# A nanobody against a helical face of an M16 peptidase protein

How does a small binder grip a helical surface where acidic side chains lie among arginines, alanines, leucines and prolines? Charged groups pay a price for leaving water unless they find partners, while the nonpolar patches between them need a close fit. The target posing this problem is a peptidase M16 C-terminal domain-containing protein from Synechococcales, possibly a single domain of it.

Target sequence: MLAGQIPRGVSELLLAGVGDLGWTAQAPQRLAGPGGIGSSCLATSPDETEQLVLMLGTTTTPLGADQALALRLLHCHLGIGMSSRLFVALREEHGLAYDVGVHHPARLGDAPFVMHLSSSADRAADATRELLNEWQRLLQEPISPAELELALAKFRSQEALGRQTSSQLADRQALVLGHGLPMDFADRSLEAAAALSPEDLHRAACTLLTQPCLSLCGPSTALRAAEREWGRHALNNP

Starting nanobody: DVQLQESGGGLVQAGGSLRLSCAASGSVSSFAAMGWWRQAPGKEREFVARIASNGRTILADSVKGRFTISIDSAENTLALQMNRLKPEDTAVYYCFATGLLEYWGQGTQVTVSS

The two are predicted to dock like this:
Amino acid sequence: MLAGQIPRGVSELLLAGVGDLGWTAQAPQRLAGPGGIGSSCLATSPDETEQLVLMLGTTTTPLGADQALALRLLHCHLGIGMSSRLFVALREEHGLAYDVGVHHPARLGDAPFVMHLSSSADRAADATRELLNEWQRLLQEPISPAELELALAKFRSQEALGRQTSSQLADRQALVLGHGLPMDFADRSLEAAAALSPEDLHRAACTLLTQPCLSLCGPSTALRAAEREWGRHALNNP
Amino acid sequence: DVQLQESGGGLVQAGGSLRLSCAASGSVSSFAAMGWWRQAPGKEREFVARIASNGRTILADSVKGRFTISIDSAENTLALQMNRLKPEDTAVYYCFATGLLEYWGQGTQVTVSS
């Protein structure tokens, strides 16, 4: 469990995302910067371990089903399975990650979208830079049509697995009915997701994922190294 | 149990055209999407085109402007019209369909000679 002052600039929904990952660390609250605009969104929490934990994310408020499905497909592309972008880039190619993924829970309304990574503390600068670069890539260019097809396949597979038990099916049906959604909502979601293009996903990212906050937990030397990378990165200097 | 069967492959000279068809044992309109992947010798399978149930299409950059994907509801088939073919289009072309599960055909050979 981490102790200490909560740094400024992280939304309450990102705090909920930290809790969902099984962490009890306190993430900072978002605060207005001097002059009211363009404030830094960085939080640090000291912890005298040999690891740095990084969370890069934001709250999202999707407008309509297409934006929500676009985020779910980006989640699949970035963080689902060993073929995912983050696993390949950060763990397989760079050897930077013990744990890597995306937290984006399926819920109505506001939901977090958080890239998370744990790395050796002595790799803090590299891990931070590469994580920031992967977020920036989402804003700079669409994923390829082939990447979209793989993301869609992962999305369908997850929907199918969520229906395999009587308990899972009943829980899903209760959620659907409790929110006033039609009984075929999951099937309509699959159809709608299949109609999305790489450009639809890119537009959603550029609308919903533009100003992420960075939360760091680890030893002071790793925190300072990661802070330097954040301070000079284009995501912090748009 | 969905079965997909491709047809229309063959040998064609560069610059020529071919039309691939994919017959489905179920209604083509019951899938969220249908499409085509291809695999050249010694290469990984690559995406070619998809059409969603609402008519939206997505094509790989390498085939945009040359290939057209469509559904013929009357014949219950998926089609891929391939124009201005190049030797690099040589591959086995696989039909796929998606819903709760993914279904694949056995493939049809397309060979483009220079």
């Amino acid at each position: 469990m981490l102790a200490g002052q909560i740094p400024r600039g992280v939304s309450e929904l990102l705090l909920a995302g930290v809790g969902d990952l099984g962490w009890t660390a306190q993430a900072p609250q978002r605060l207005a910067g001097p002059g009211g605009i363009g404030s830094s969104c960085l939080a640090t929490s000291p912890d005298e371990t040999e690891q740095l934990v990084l969370m890069l994310g934001t709250t999202t408020t999707p407008l309509g089903a297409d934006q929500a499905l676009a985020l779910r497909l980006l989640h699949c592309h970035l963080g689902i399975g060993m073929s995912s972008r983050l696993f390949v880039a950060l763990r397989e190619e760079h050897g930077l990650a013990y744990d890597v993924g995306v937290h984006h829970p399926a819920r109505l309304g506001d939901a977090p979208f958080v890239m998370h990574l744990s790395s050796s503390a002595d790799r803090a600068a590299d891990a931070t830079r590469e994580l920031l670069n992967e977020w920036q890539r989402l804003l700079q260019e669409p994923i390829s049509p082939a990447e979209l097809e793989l993301a869609l396949a992962k999305f369908r597979s997850q929907e199918a697995l969520g229906r395999q038990t009587s308990s899972q099916l009943a829980d899903r049906q209760a959620l659907v009915l409790g929110h006033g959604l039609p009984m075929d909502f999951a099937d309509r979601s699959l159809e709608a997701a299949a109609a999305l293009s790489p450009e639809d996903l890119h537009r959603a990212a550029c609308t919903l994922l533009t100003q992420p906050c960075l939360s760091l937990c680890g030893p002071s030397t790793a925190l300072r190294a990661a802070e330097r990378e954040w301070g000079r990165h284009a995501l912090n200097n748009p | 149990d969905v079965q997909l069967q491709e047809s229309g492959g063959g040998l064609v000279q560069a610059g020529g055209s071919l039309r691939l068809s994919c017959a489905a044992s179920g209604s083509v309109s019951s899938f969220a999407a249908m499409g085509w992947w291809r695999q050249a010798p010694g290469k990984e399978r690559e995406f070619v085109a998809r059409i969603a149930s609402n008519g939206r299409t997505i094509l790989a950059d390498s085939v945009k402007g040359r290939f057209t994907i469509s559904i013929d509801s009357a014949e219950n088939t998926l089609a891929l019209q391939m124009n201005r073919l190049k030797p690099e289009d040589t591959a086995v072309y696989y039909c796929f369909a998606t819903g709760l599960l993914e279904y694949w055909g056995q493939g049809t050979q397309v060979t483009v000679s220079s």

All structures and outcomes here are model predictions, and none comes from an experiment. Numbering runs sequentially along each chain, not by an antibody scheme. Each step makes substitutions in the template, the best nanobody so far, and is compared with it.

## Around target Glu191, Arg156 and Glu149

Step 1 changes Ser53 to Lys in CDR2 and Glu102 to Gln in CDR3. Predicted affinity rises sharply. Where serine offered target Glu191 a hydrogen bond, lysine lies against it and forms a salt bridge. Position 102 trades its salt bridge with target Arg156 for a hydrogen bond, and binder Arg50 loses side-chain packing against target Ala194. Added positive charge plausibly suits this acidic face, though neither substitution is isolated. Both enter the template.

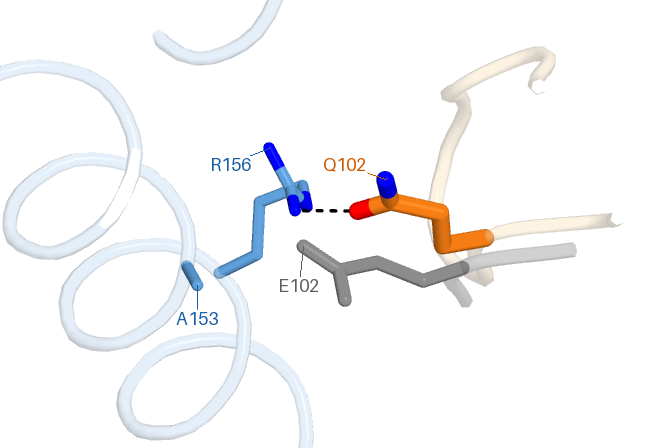
Glu102 to Gln beside target Ala153 and Arg156, with the old side chain gray, the new one orange and target residues blue. Each close-up shows one of several predicted models, with close polar atoms joined by dashes; the text counts only contacts that most of the models share.

Step 2 takes Ala32 to Trp in CDR1 and Thr98 to Tyr in CDR3. The variant is far less likely to bind, by the model. Alanine rested against target Glu191 and threonine against target Arg156, but now the nanobody cannot be placed reliably. The rings may not fit these spaces.

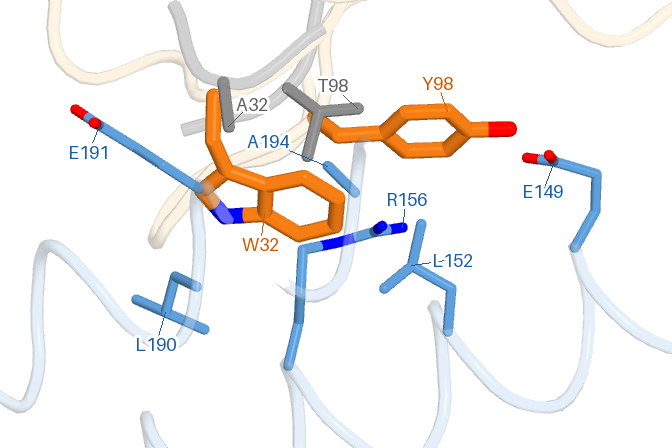
Ala32 to Trp and Thr98 to Tyr, overlaid on the template's pose near target Arg156, Leu190 and Glu191.

Step 3 combines Ala32 to Asp with Arg50 to Tyr in CDR2, and is predicted to be severely damaging. No dependable binding geometry emerges. In the template, Arg50 forms a salt bridge with target Glu149 and a hydrogen bond to the backbone of target Ala194. Tyrosine cannot supply that charge, and aspartate may repel target Glu191.

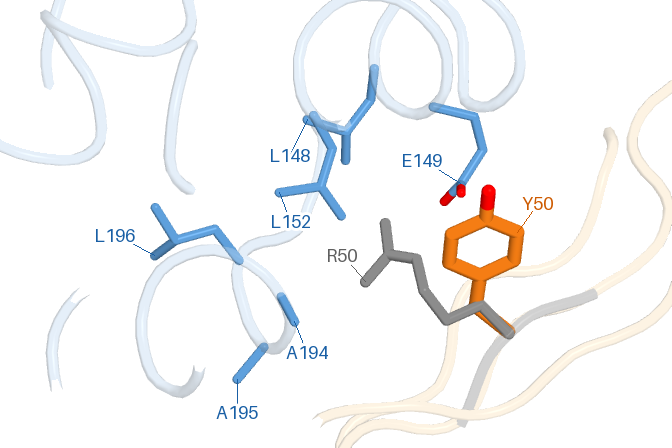
Arg50 to Tyr, overlaid on the template's pose near target Glu149, Leu152 and Ala194.

In step 4, Ala32 to Gly accompanies Phe96 to Tyr in CDR3. Predicted affinity falls steeply. Glycine removes the methyl group next to target Glu191, while tyrosine adds a hydroxyl to a ring that only grazed target Glu149. The variant's placement is uncertain, and these modest contacts do not readily explain so large a loss.

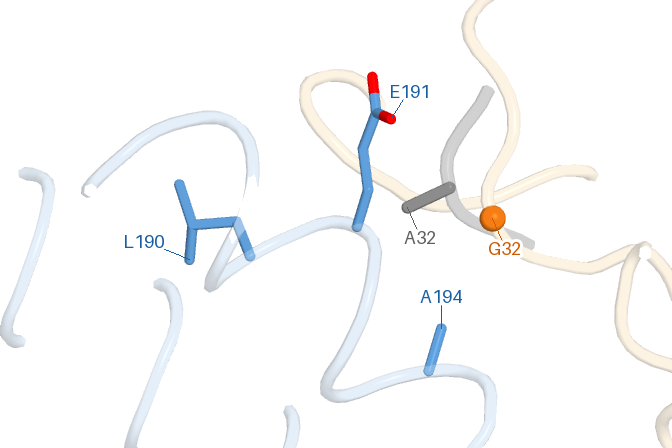
Ala32 to Gly beside target Leu190, Glu191 and Ala194.

## The CDR3 edge near target Leu190

Step 5 changes Leu100 to Arg, which is expected to enhance affinity. Leucine only brushed target Arg163 and Leu190. Arginine lies against target Met183 and forms a salt bridge with target Asp187, gains that apparently outweigh the like charge of target Arg163 nearby. Arg100 is carried forward.

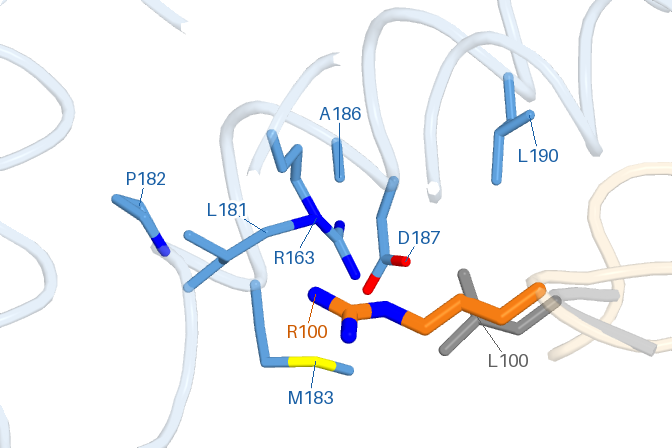
Leu100 to Arg among target Arg163, Met183, Asp187 and Leu190.

## CDR2 and the target stretch from Ala194 to Asp200

Step 6 pairs Ala32 to Thr with Arg56 to Tyr. By the model, binding becomes much less likely. Arg56 had hydrogen bonds to the target's Ala195 backbone and Ser197, plus a salt bridge with its Asp200. The variant finds no convincing orientation, perhaps because those links go, although the branched threonine beside target Glu191 may contribute.

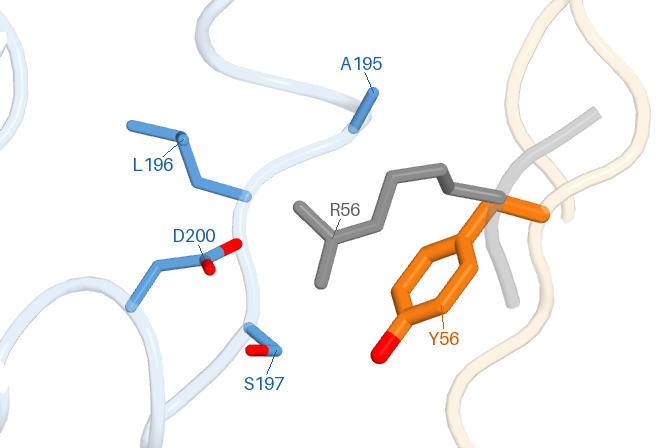
Arg56 to Tyr beside target Ala195, Ser197 and Asp200.

Step 7 makes Arg56 to Asn and Leu59 to Asn, and predicted affinity falls. Asn56 keeps the backbone hydrogen bond to target Ala195 but loses target Ser197 and Asp200. Position 59 remains at the fringe of target Pro145. Binder Ile58 gains contact with that proline, while binder Trp37 loses its packing against target Glu149 and Arg100 its bridge to target Asp187. Lost charge pairing is a likely cause.

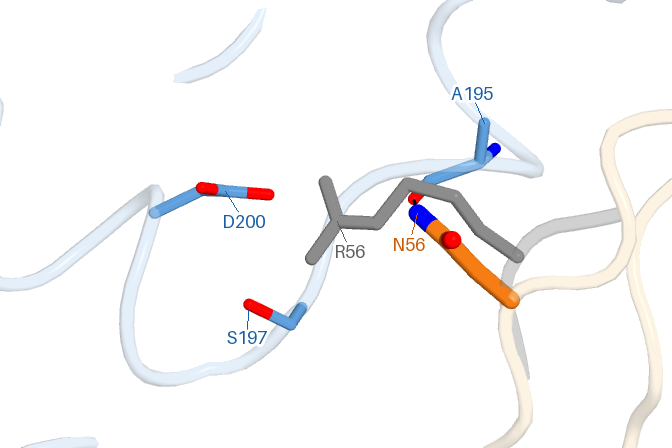
Arg56 to Asn near target Ala195, Ser197 and Asp200.

Step 8 introduces Arg50 to Pro and Ala52 to Pro. Together they are expected to reduce affinity greatly. Arg50's bridge to target Glu149 becomes impossible, and Ala52's fit against target Ala195 cannot be followed because no trustworthy complex results. Proline restricts the backbone and lacks an amide hydrogen, so CDR2 may also be distorted.

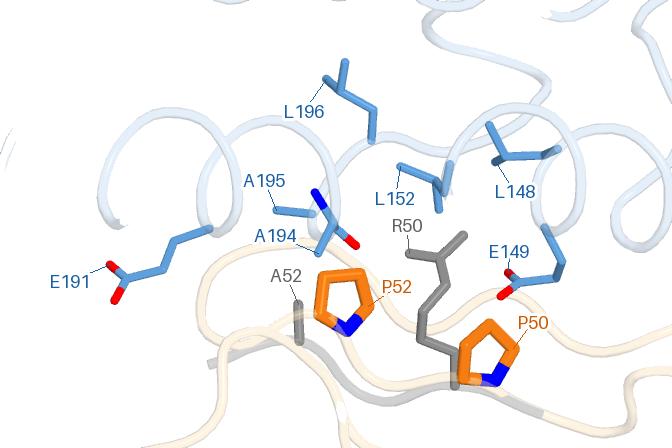
Arg50 to Pro and Ala52 to Pro, overlaid on the template's pose near target Glu149, Ala194 and Ala195.

Step 9 changes Ile58 to Val and, in CDR3, Gly99 to Thr. This design is more likely to bind, by the model. Isoleucine leaned on target Ser197, whereas valine nestles among target Pro145, Ser197 and Pro198. Thr99, like glycine, only skims target Arg156 and Leu190. The contacts suggest a better fit for valine, but threonine could help by stiffening its loop. The template takes both.

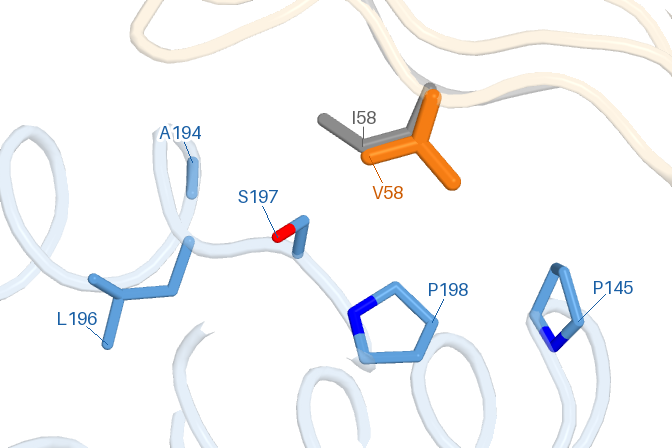
Ile58 to Val among target Pro145, Ser197 and Pro198.

Step 10 tests Arg50 to Ser with Leu59 to Pro. Predicted affinity drops heavily, and the binding mode is unresolved. The template's Arg50 reaches target Glu149, Leu152 and the backbone of Ala194 and Leu196, a span serine is probably too short to cover. Leu59 hardly met target Pro145, but proline could disturb the binder's backbone there.

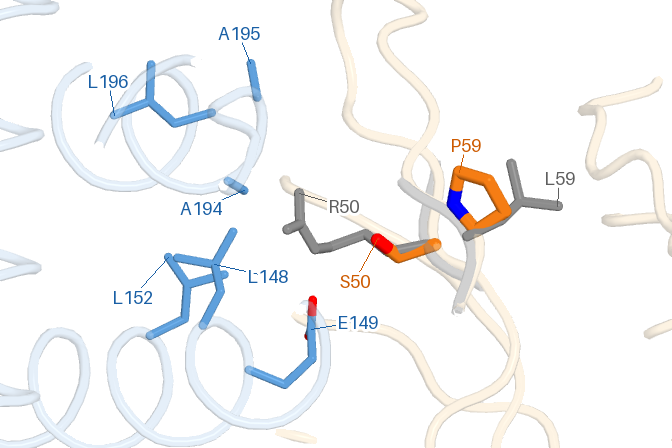
Arg50 to Ser and Leu59 to Pro, overlaid on the template's pose near target Glu149, Leu152 and Leu196.

## Along the target helix carrying Leu190 and Ala195

Step 11, Ala32 to Ile with Thr99 to Val, is predicted to be strongly damaging. Isoleucine extends alanine's contact with target Glu191 to Leu190 and Ala194, while Val99 has no lasting contact. Elsewhere, binder Arg50 and Lys53 lose packing against target Leu152 and Glu191, respectively, and Gln102 loses its hydrogen bond to target Arg156. A local gain in contact may thus come at the expense of the wider fit.

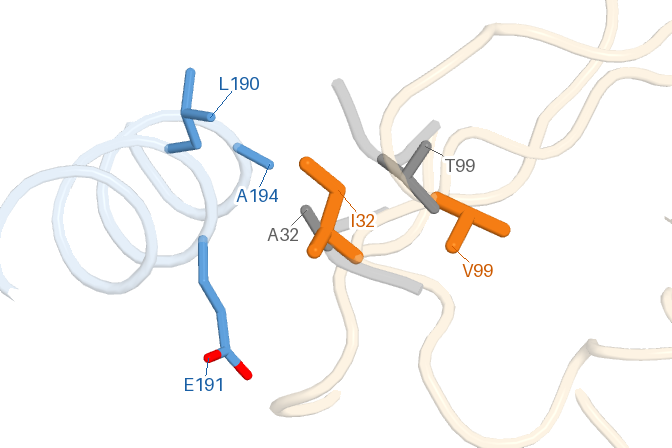
Ala32 to Ile and Thr99 to Val near target Leu190, Glu191 and Ala194.

Step 12 joins Ala52 to Gly with Arg56 to Asn. The model finds the result far less likely to bind. Glycine scarcely reaches target Ala195, and Asn56 holds neither that residue's backbone nor target Asp200. Binder Lys53 also loses its bridge to target Glu191. New packing by binder Ala33 and Thr98 against target Ala194, and by Arg100 against target Asp187, seems not to compensate.

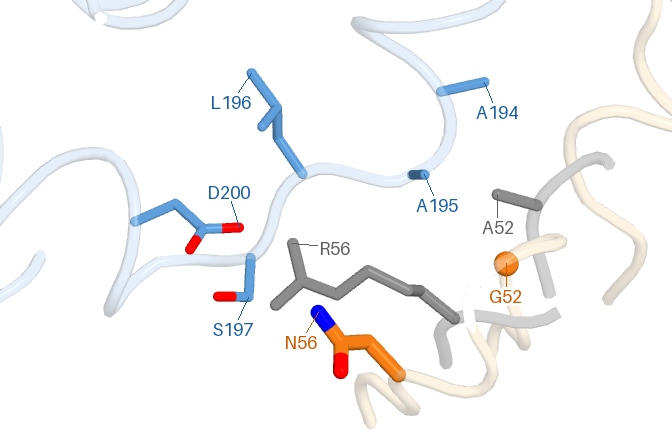
Arg56 to Asn and Ala52 to Gly near target Ala195, Ser197 and Asp200.

Step 13 changes Arg56 to Glu alone, and a large fall in predicted affinity follows. The model settles on no reliable arrangement. Glutamate cannot donate the hydrogen bond to the target's Ala195 backbone, and probably repels target Asp200, arginine's former partner.

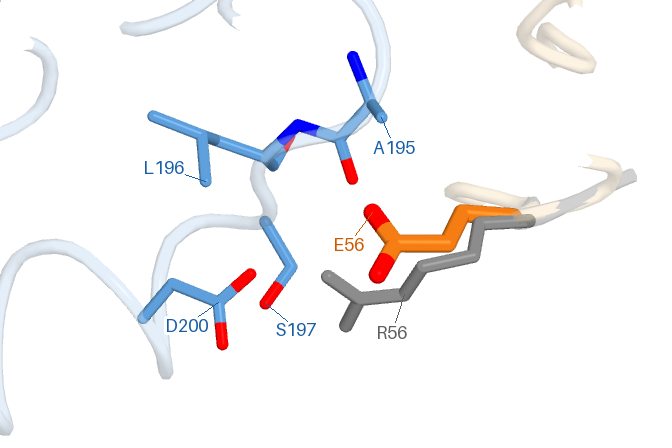
Arg56 to Glu, overlaid on the template's pose near target Ala195 and Asp200.

Step 14 makes Asn54 to Trp and Leu59 to Ile, both in CDR2. The pair is expected to reduce affinity. Asparagine's faint contact with target Ala195 gives way to a tryptophan without a steady partner, and position 59 still only grazes target Pro145. These contacts leave the decline largely unexplained.

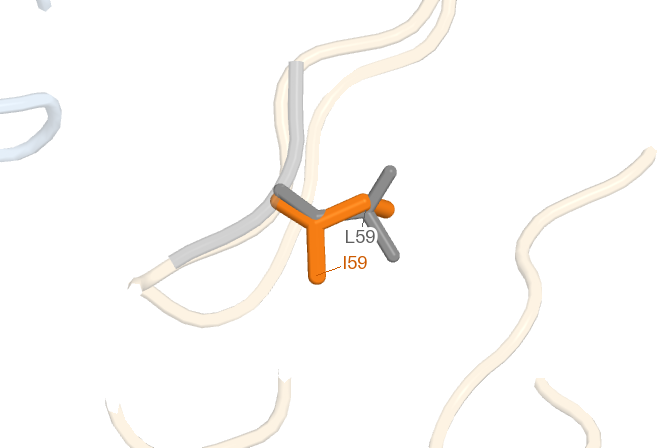
Leu59 to Ile, with no target residue close enough to be drawn.

Step 15 takes Thr98 to Met. It is predicted to be tolerated, with affinity about unchanged. Threonine's close contact with target Arg156 becomes a light touch on target Arg156, Leu190 and Ala194. Binder Ala32 and Gln102 gain packing against target Leu190 and Arg156, respectively, which may balance the exchange. The template keeps Thr98.

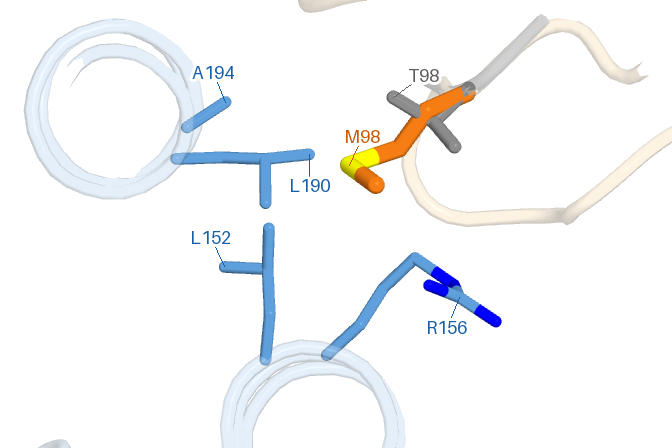
Thr98 to Met among target Leu152, Arg156, Leu190 and Ala194.

## The flanks at target Pro145 and Asp187

Step 16 combines Val58 to Leu with Arg100 to Asp. Predicted affinity falls sharply. Leucine keeps target Pro145 and Pro198 but exchanges Ser197 for Glu149. Aspartate bridges to target Arg163, giving up target Asp187 and Leu190. Binder Arg56 gains a hydrogen bond to target Ser197, while Trp37 and Arg50 lose packing against target Glu149 and Leu152, respectively. Either the shifted fit or added negative charge on an acidic face could be responsible.

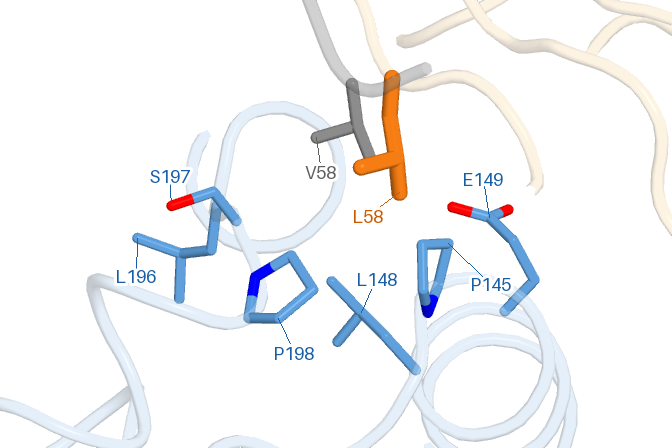
Val58 to Leu among target Pro145, Glu149, Ser197 and Pro198.

## The whole interface

The best design is the template from step 9, carrying Ser53 to Lys, Ile58 to Val, Gly99 to Thr, Leu100 to Arg and Glu102 to Gln. By the model, it is far more likely to bind than the starting nanobody, and its interface is confidently predicted.

Final nanobody: DVQLQESGGGLVQAGGSLRLSCAASGSVSSFAAMGWWRQAPGKEREFVARIAKNGRTVLADSVKGRFTISIDSAENTLALQMNRLKPEDTAVYYCFATTRLQYWGQGTQVTVSS

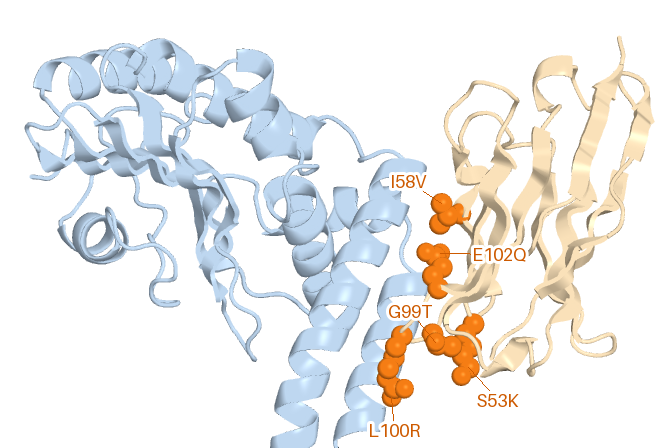
The final complex, with the target pale blue, the binder pale orange and side chains that differ from the start as orange spheres.

The predictions favor long, positive binder side chains facing the target's acids: Arg50 at Glu149, Lys53 at Glu191, Arg56 at Asp200 and Arg100 at Asp187. Arg50 and Arg56 also donate hydrogen bonds to the target backbone. Single substitutions support Arg56 and Arg100, while the evidence for Arg50 and Lys53 comes from paired changes.

Around these charges, the favored binder has compact side chains: Ala32 and Ala52 against the helix, Val58 by the target's prolines, and Thr98 (or the longer methionine) with neutral Gln102 at target Arg156. Framework Trp37 and Phe47, never varied, cover the area around target Glu149.

The predictions argue against removing the interface arginines or reversing their charge. They also suggest caution with prolines in CDR2 and with replacing Ala32, although those substitutions always come with a second change. Above all, they disfavor gaining a local contact while loosening the surrounding network of packing, salt bridges and hydrogen bonds.